# Nanobody variants against a DUF1330 domain-containing protein

Target, a DUF1330 domain-containing protein from Micromonosporaceae: MTDQEPFRIVAVVEMATGHFEAGGRYEDEVLALLGRHGGQVERRLRTGDGGSEVQILAFESRAGYEAVLTDPARLSLRAALGVAAPTTRVLEVSDVP

Starting nanobody, numbered sequentially along the chain: QVQLVESGGGLVQPGGSLRLSCAASGRTSDNDLMNWVRQPPGKGLEWVSGILIRSNKITYADSVEGRFTIIRDNDKKMVYLQMTSLKTEDTAVYYCARTDLEYDRTDYEGQGTQVTVSS

Predicted complex (target, then binder):
């Protein structure tokens, strides 16, 4: 019996005021990193003004999610953004039976 | 609230070594990433190295990998950056910073410590 449940999160992203396009580009680049860590975007939603995103992300394991968080490319991009970097609230989620 | 105090900077010759210290006090979380970030003269912030508290996973910027080592001492609540083979381009103010990964937010509360690499 091979039954592995993915590690799934909902990310609620708030772009920095005055930096919506830079925040969106940062999110584009970070989400492009998911594949090398066993992750994928299940759904990506953005508000009409571009100020917020809701992302449903799935990983083969928590270790893959942690690898994204510590990925040097992500950390370098974020430091370079400084005050323009988005904030992200992360909710670990599961299907409701 | 976490308070971070950096120390250990100084003037060294190219090829030299230096160890930076970061004393952390206050509440910490398993979801914290402890970082070293530097600001070269007249430039923006550049991420150097980090360690995830939950797993002790360590990561480095390409420019320092193989030369710098991040070290964590949980008992003393210290994080260190051991630097070797220093180059003039490593000249910067070095900051210890805590990233709250629940909200992806980094706090820079310390004054930083100056590292100058010059002959």
């Amino acid at each position: 019996m091979t039954d592995q449940e993915p590690f799934r999160i909902v990310a609620v992203v708030e772009m920095a005021t005055g930096h919506f396009e830079a925040g969106g580009r940062y999110e584009d680049e970070v989400l492009a990193l998911l594949g090398r860590h066993g992750g994928q975007v299940e759904r990506r939603l953005r508000t009409g003004d571009g100020g917020s995103e809701v992302q449903i992300l799935a990983f083969e394991s928590r270790a893959g999610y942690e690898a994204v968080l510590t990925d040097p490319a992500r950390l370098s991009l974020r430091a370079a953004l400084g005050v323009a970097a988005p904030t992200t609230r992360v909710l670990e989620v599961s299907d409701v039976p | 609230q976490v308070q971070l105090v950096e120390s250990g900077g100084g003037l060294v010759q190219p090829g030299g070594s230096l160890r930076l210290s970061c004393a952390a006090s206050g509440r910490t979380s398993d979801n914290d990433l402890m970082n070293w970030v530097r600001q070269p003269p007249g430039k923006g912030l550049e991420w150097v190295s980090g360690i995830l508290i939950r797993s002790n996973k360590i990561t480095y910027a390409d420019s320092v990998e193989g030369r710098f080592t991040i070290i964590r001492d949980n008992d003393k609540k210290m994080v260190y950056l051991q630097m070797t083979s220093l180059k003039t381009e490593d000249t910067a103010v070095y900051y210890c910073a805590r990233t709250d990964l629940e909200y992806d937010r980094t706090d820079y509360e310390g004054q930083g410590t100056q590292v100058t690499v010059s002959s």

All structures and outcomes described here came from computed predictions, and none was measured.

## Trial 1: K57R

With K57R, the binder ended up with better predicted binding than the starting design. In the binder's second binding loop, CDR2, Lys57 had only grazed Ala67 and Thr70 on a target helix. Arg57 packed against both, and against target Glu66. Nearby, binder Ser55 gained a hydrogen bond to Glu66, and binder Arg54 settled against target Arg62.

Both side chains are positive, so the benefit probably came from arginine's longer reach and broad, flat tip. This variant became the parent, the design on which further mutations were made.

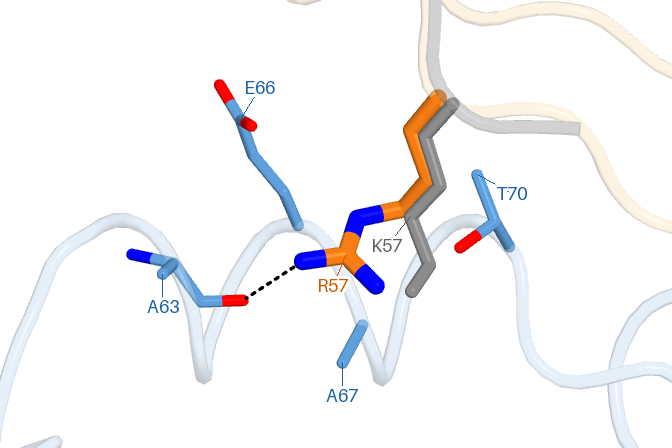
K57R, with the old side chain in gray, the new one in orange, and target Ala63, Glu66, Ala67 and Thr70 in blue. These views use one predicted model apiece and draw its polar contacts as dashes; only those that persist from model to model count as bonds in the text.

## Trial 2: N35F/R105N

Once N35F/R105N was in place, the binder was predicted to hold the target more loosely. Binder position 35, just past CDR1, made no stable target contact with either side chain, and position 105 in CDR3 only brushed target Thr87 before and after.

The losses lay elsewhere: binder Leu33 left target Leu75, and binder Arg54 lost both its packing against target Arg62 and its salt bridge to Glu66. A bulky phenylalanine may have displaced the neighboring loops, but the two mutations were not tested separately. The parent was kept.

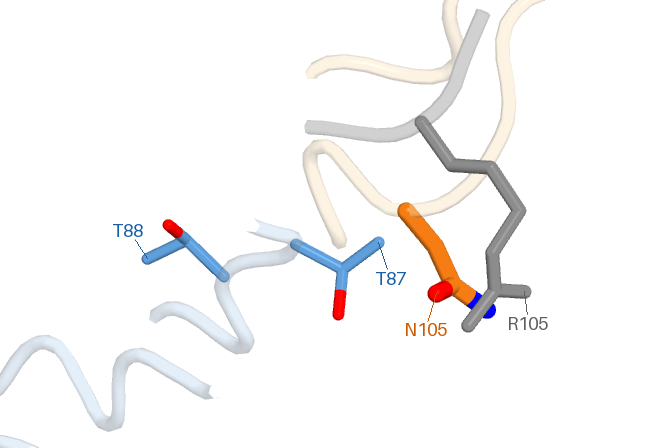
R105N beside target Thr87 and Thr88.

## Trial 3: L33S/R54W/R105Y

The predicted effect of L33S/R54W/R105Y was that binding became much weaker. In CDR1, the small, polar Ser33 lost the hydrophobic contact that leucine had made with target Leu75. Binder Trp54 packed against target Glu66 and hydrogen-bonded to it, in place of arginine's salt bridge and its contact with target Arg62. Binder Tyr105 came to rest on target Thr87.

The new aromatic contacts apparently could not repay what was lost, although no single mutation could be blamed. None was carried forward.

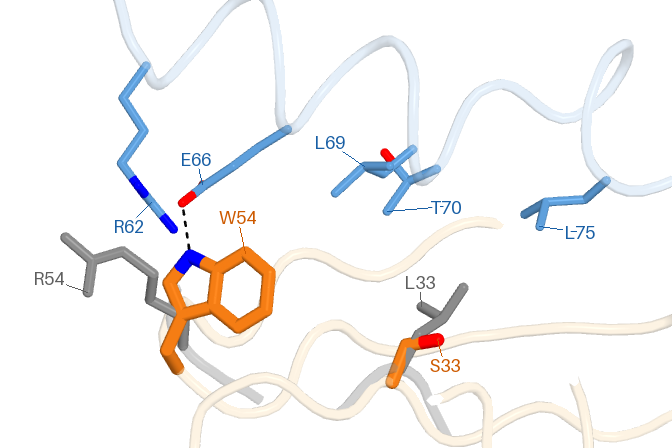
R54W and L33S with target Arg62, Glu66, Leu69, Thr70 and Leu75.

## Trial 4: Y103R

Against the target, the Y103R variant was predicted to perform worse than the parent. Binder Tyr103 lay in CDR3 alongside a target strand, making a backbone-to-backbone hydrogen bond with Thr88 and packing against Arg89. Arg103 kept the bond but lost the packing, and binder Asp104 lost its own backbone bond and packing with Thr88.

One plausible cause was the introduction of a positive side chain near the target's positive Arg89. The parent retained tyrosine.

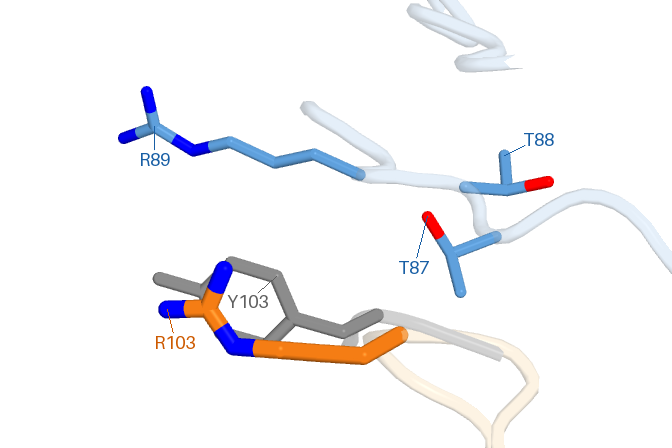
Y103R next to target Thr87, Thr88 and Arg89.

## Trial 5: R57K/D104Q

As for R57K/D104Q, the binder ended up with poorer predicted binding. Back as lysine, binder residue 57 still lay against target Ala67 and Thr70 but no longer against Glu66. Binder Asp104 had formed salt bridges with Arg74 and Arg78 on a target helix. Neutral Gln104 lost these and the backbone bond to target Thr88, though it hydrogen-bonded to Arg74 and reached target Val90.

Undoing the first trial's gain probably cost something, and removing the charge may have added to that. Both mutations were dropped.

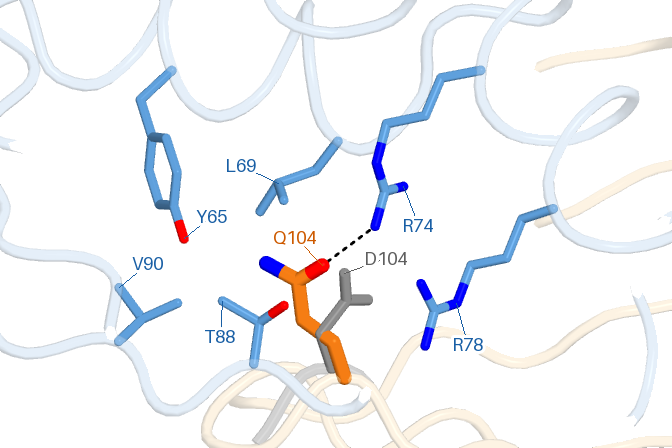
D104Q among target Tyr65, Leu69, Arg74, Arg78, Thr88 and Val90.

## Trial 6: L52I/Y103W

Once L52I/Y103W was introduced, the modelled binding was looser. In CDR2, Leu52 had touched target Glu66 and Thr70, whereas Ile52 reached only Thr70. Binder Trp103 reproduced tyrosine's contacts with the target strand. Elsewhere, binder Arg105 gained packing against target Thr87, while binder Arg54 lost its packing against target Arg62.

Isoleucine branches closer to the backbone than leucine and may have fitted the helix less well, but a cost from the larger ring at 103 could not be excluded. The parent stayed.

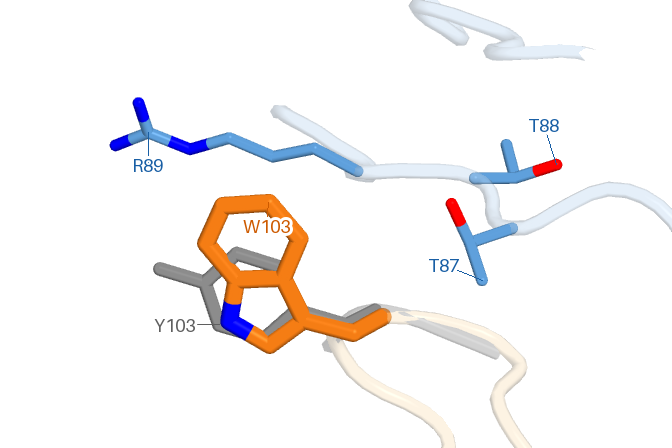
Y103W alongside target Thr87, Thr88 and Arg89.

## Trial 7: L52N/R54Y

The expected effect of L52N/R54Y was far weaker binding. Neither new CDR2 residue kept a stable contact with the target. Gone were leucine's packing against target Glu66 and Thr70, arginine's contacts with target Arg62 and Glu66, and the hydrogen bond from binder Ser55 to Glu66.

Binder Thr59 gained a contact with target Pro72, but much of the loop's grip on the helix seemed to have gone. The pair was discarded.

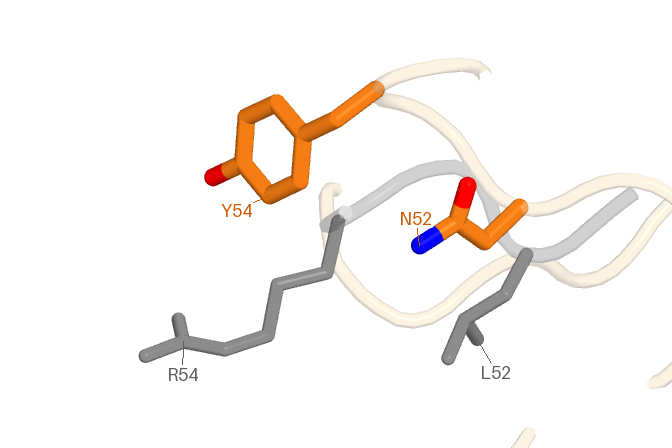
R54Y and L52N, with the old binder laid onto the new pose and no target residue near enough to draw.

## Trial 8: L33D/T106V

Against the target, L33D/T106V performed far worse than the parent in the prediction. Binder Leu33 had rested on target Leu75, while Thr106 in CDR3 had only skimmed target Arg78. The variant could not be placed reliably on the target, so its contacts were unknown.

Burying a charged aspartate against a leucine is generally costly, which made position 33 a reasonable but unproven suspect. The parent was unchanged.

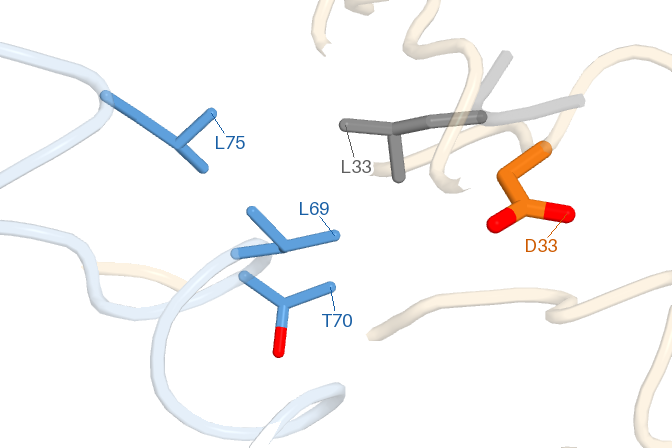
L33D with target Leu69, Thr70 and Leu75.

## Trial 9: T28I/L101T

With T28I/L101T, the binder ended up with better computed binding. Position 28 in CDR1 had no lasting target contact before or after, and Thr101 in CDR3 packed against target Leu69 as leucine had. Binder Leu52 gained a contact with Leu69, and binder Thr59 gained one with target Pro72. Binder Arg54, however, lost its packing against target Arg62 and its salt bridge to Glu66, so that bridge appeared dispensable.

The smaller residue at 101 may have let the binder settle differently, but the contacts did not reveal which mutation helped. Both joined K57R in the new parent.

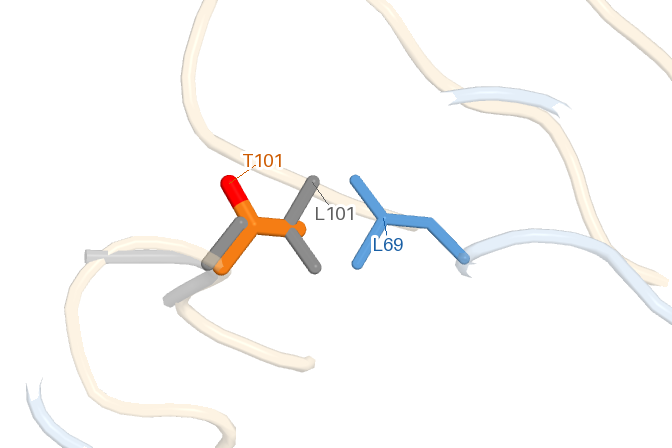
L101T beside target Leu69.

## Trial 10: E102L/Y103T

Once E102L/Y103T was made, the binder was predicted to hold the target about as before. Both CDR3 positions kept their backbone hydrogen bonds to the target strand, 102 with Val90 and 103 with Thr88. Leu102 added packing against Val90 and a hydrogen bond to Thr88. Thr103 gave up the contact with target Arg89, and binder Asp104 lost its backbone bond and packing with Thr88.

Gains may have offset losses, or the backbone pairing may have mattered more than these side chains. The parent was retained.

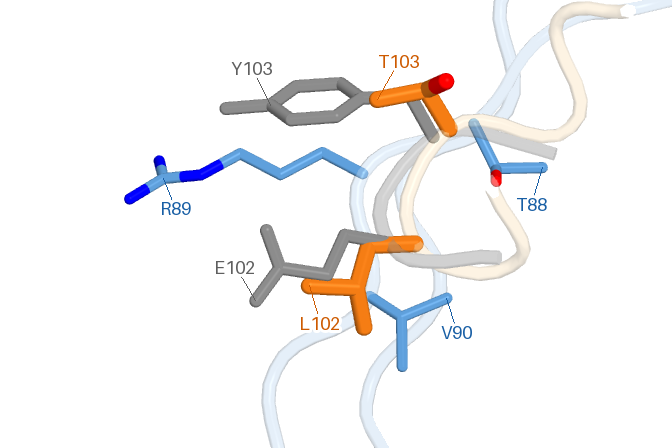
E102L and Y103T along target Thr88, Arg89 and Val90.

## Trial 11: Y103S

The predicted effect of Y103S was that binding became neither clearly stronger nor weaker, and the parent stayed. Binder Ser103 kept the backbone bond to target Thr88 but lost the packing against Arg89, and binder Asp104 again let go of Thr88.

These were the same losses seen with Y103R, although on a different parent. The comparison suggested that the aromatic ring was optional, and that arginine had carried a penalty of its own.

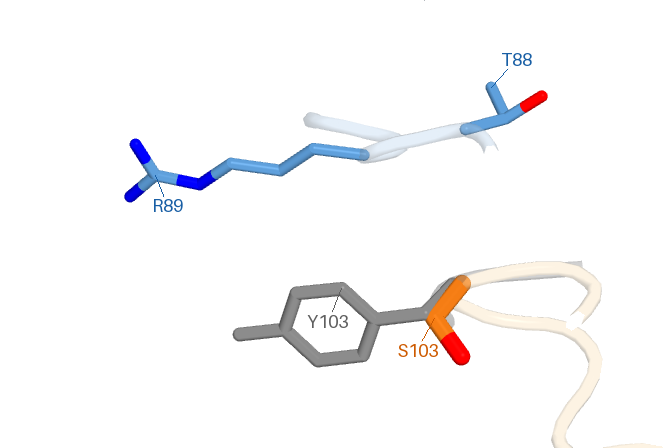
Y103S near target Thr88 and Arg89.

## Trial 12: S55N/Y103R

Against the target, the S55N/Y103R variant was computed to do worse than the parent. In CDR2, Asn55 preserved serine's hydrogen bond to target Glu66, though binder Arg57 stopped packing against that glutamate. Binder Arg103 kept its backbone bond to target Thr88, but packing against Arg89 gave way to a close approach of two positive charges.

This supported repulsion as the trouble with arginine at 103, without clearing S55N. Neither mutation was kept.

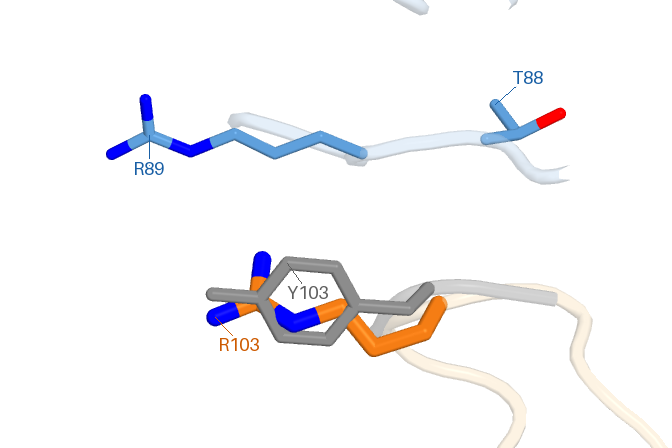
Y103R with target Thr88 and Arg89.

## Trial 13: L33I/D104W/Y108I

As for L33I/D104W/Y108I, the binder ended up binding better in the prediction. Binder Trp104 gave up aspartate's salt bridges and its backbone bond to target Thr88. It packed against target Leu69, Arg74, Leu75, Arg78 and Thr88, and kept the backbone hydrogen bond to Arg78. Binder residue 33 shifted from Leu75 to target Leu69 and Thr70, while binder Leu52 left Thr70. At the end of CDR3, Ile108 lost tyrosine's faint touch on target Ala79.

The target's leucines and the long stems of its arginines plausibly suited a large aromatic ring, although no variant isolated that contribution. All three mutations entered the parent.

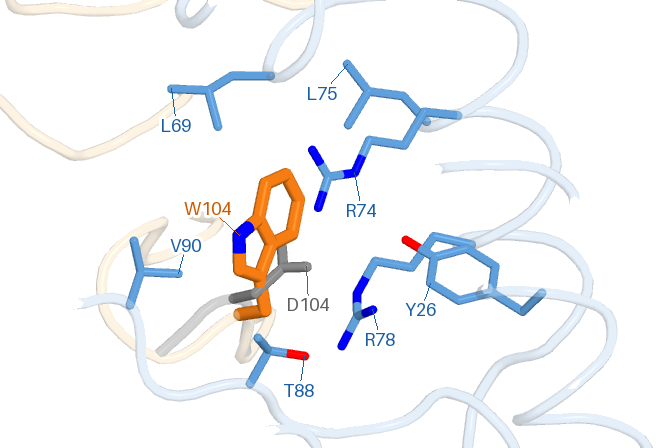
D104W among target Tyr26, Leu69, Arg74, Leu75, Arg78, Thr88 and Val90.

## Trial 14: S55N/W104Q/I108Y

Once S55N/W104Q/I108Y was in place, the binder was expected to bind more loosely. Binder Gln104 hydrogen-bonded to target Arg74 and lay against Thr88 and Val90, but lacked tryptophan's broad packing across the helical residues. Binder Asn55 kept the bond to target Glu66, binder Tyr108 again grazed target Ala79, and binder Leu52 moved from target Leu69 back to Thr70.

Reduced nonpolar coverage at 104 was the most visible explanation, though the other mutations may have contributed. The parent was kept.

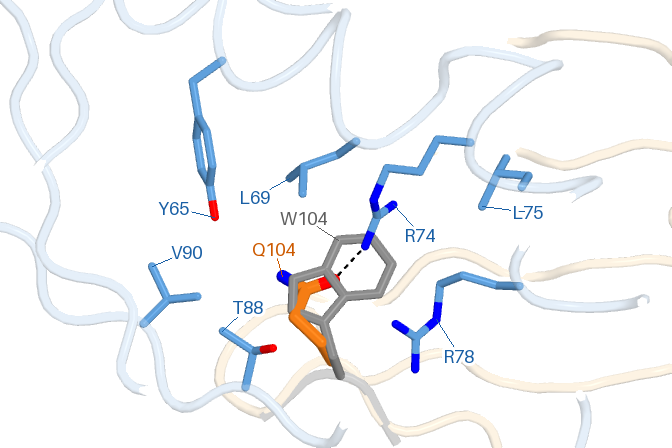
W104Q with target Tyr65, Leu69, Arg74, Leu75, Arg78, Thr88 and Val90.

## Trial 15: R57W/W104M

The computed effect of R57W/W104M was much weaker binding. It replaced two well-connected binder residues at once: Arg57, which had lain over target Glu66, Ala67 and Thr70, and Trp104, which had spanned the target's helical surface and strand.

No dependable arrangement of the complex emerged, so there were no new contacts from which to apportion the loss. The variant was set aside.

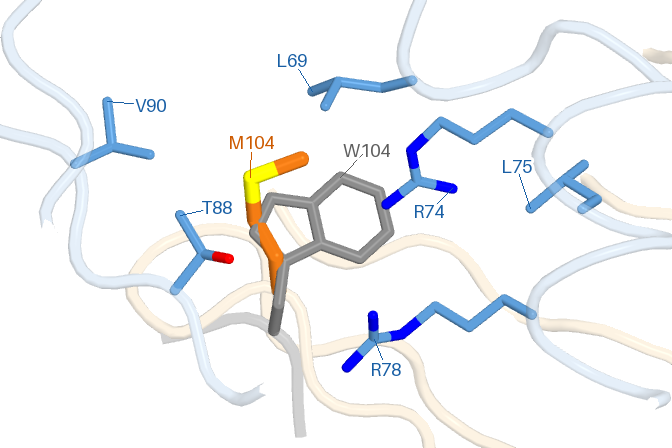
W104M amid target Leu69, Arg74, Leu75, Arg78, Thr88 and Val90.

## Trial 16: N35D/R54Y/R57K

Against the target, N35D/R54Y/R57K was predicted to fare far worse than the parent. Binder Asn35 had lightly touched target Leu75, binder Arg54 had packed against target Arg62 despite their like charges, and binder Arg57 had covered the helix around target Ala67. The variant's placement was too uncertain to give contacts.

Lysine at 57 had already done worse than arginine, and a new charge near Leu75 or the change at 54 might have compounded that. The parent stood.

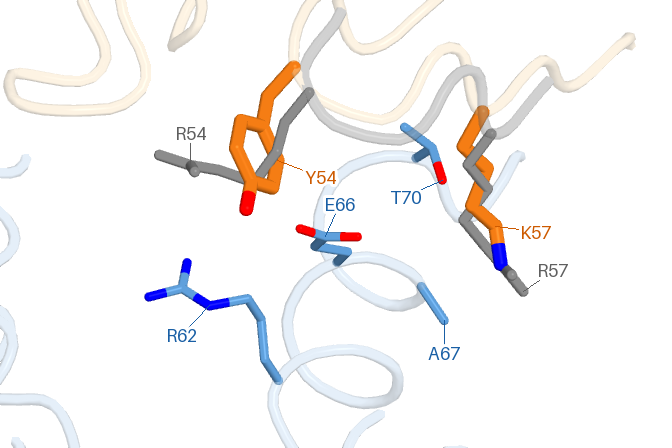
R57K and R54Y with target Arg62, Glu66, Ala67 and Thr70.

## The best design and what the predictions favored

The best design was that of trial 13, which carried T28I/L33I/K57R/L101T/D104W/Y108I relative to the start. It was predicted to bind far better than the starting nanobody, and its interface was modelled with confidence.

Its sequence: QVQLVESGGGLVQPGGSLRLSCAASGRISDNDIMNWVRQPPGKGLEWVSGILIRSNRITYADSVEGRFTIIRDNDKKMVYLQMTSLKTEDTAVYYCARTDTEYWRTDIEGQGTQVTVSS

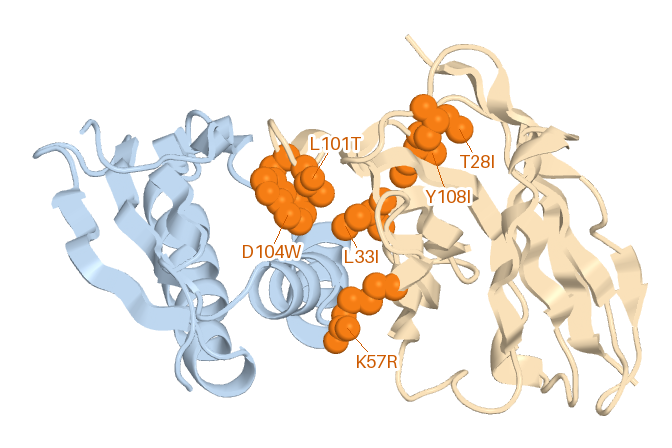
The whole final complex, with the target in pale blue, the binder in pale orange, and side chains that differ from the start as orange spheres.

On the target's helical surface, the predictions favored broad packing. The clearest preference was for arginine over lysine at binder position 57, across target Glu66, Ala67 and Thr70. Evidence from combined mutations pointed to tryptophan at binder position 104, among target Leu69, Arg74, Leu75 and Arg78. It also pointed to leucine or isoleucine at binder position 33, leucine at 52, arginine at 54 and a hydrogen-bonding serine at 55. Binder Thr101 was enough to contact Leu69, while binder Trp47 and Thr59 packed around target Pro72 but were never varied.

Along the target strand, the predictions favored backbone pairing through binder positions 102 and 103, with some freedom of side chain. They disfavored arginine at 103, near target Arg89. Less certainly, because these mutations never came alone, they argued against small polar or acidic residues at binder positions 33 and 52, aromatic residues at 54 and 57, glutamine or methionine at 104, and phenylalanine or aspartate at 35.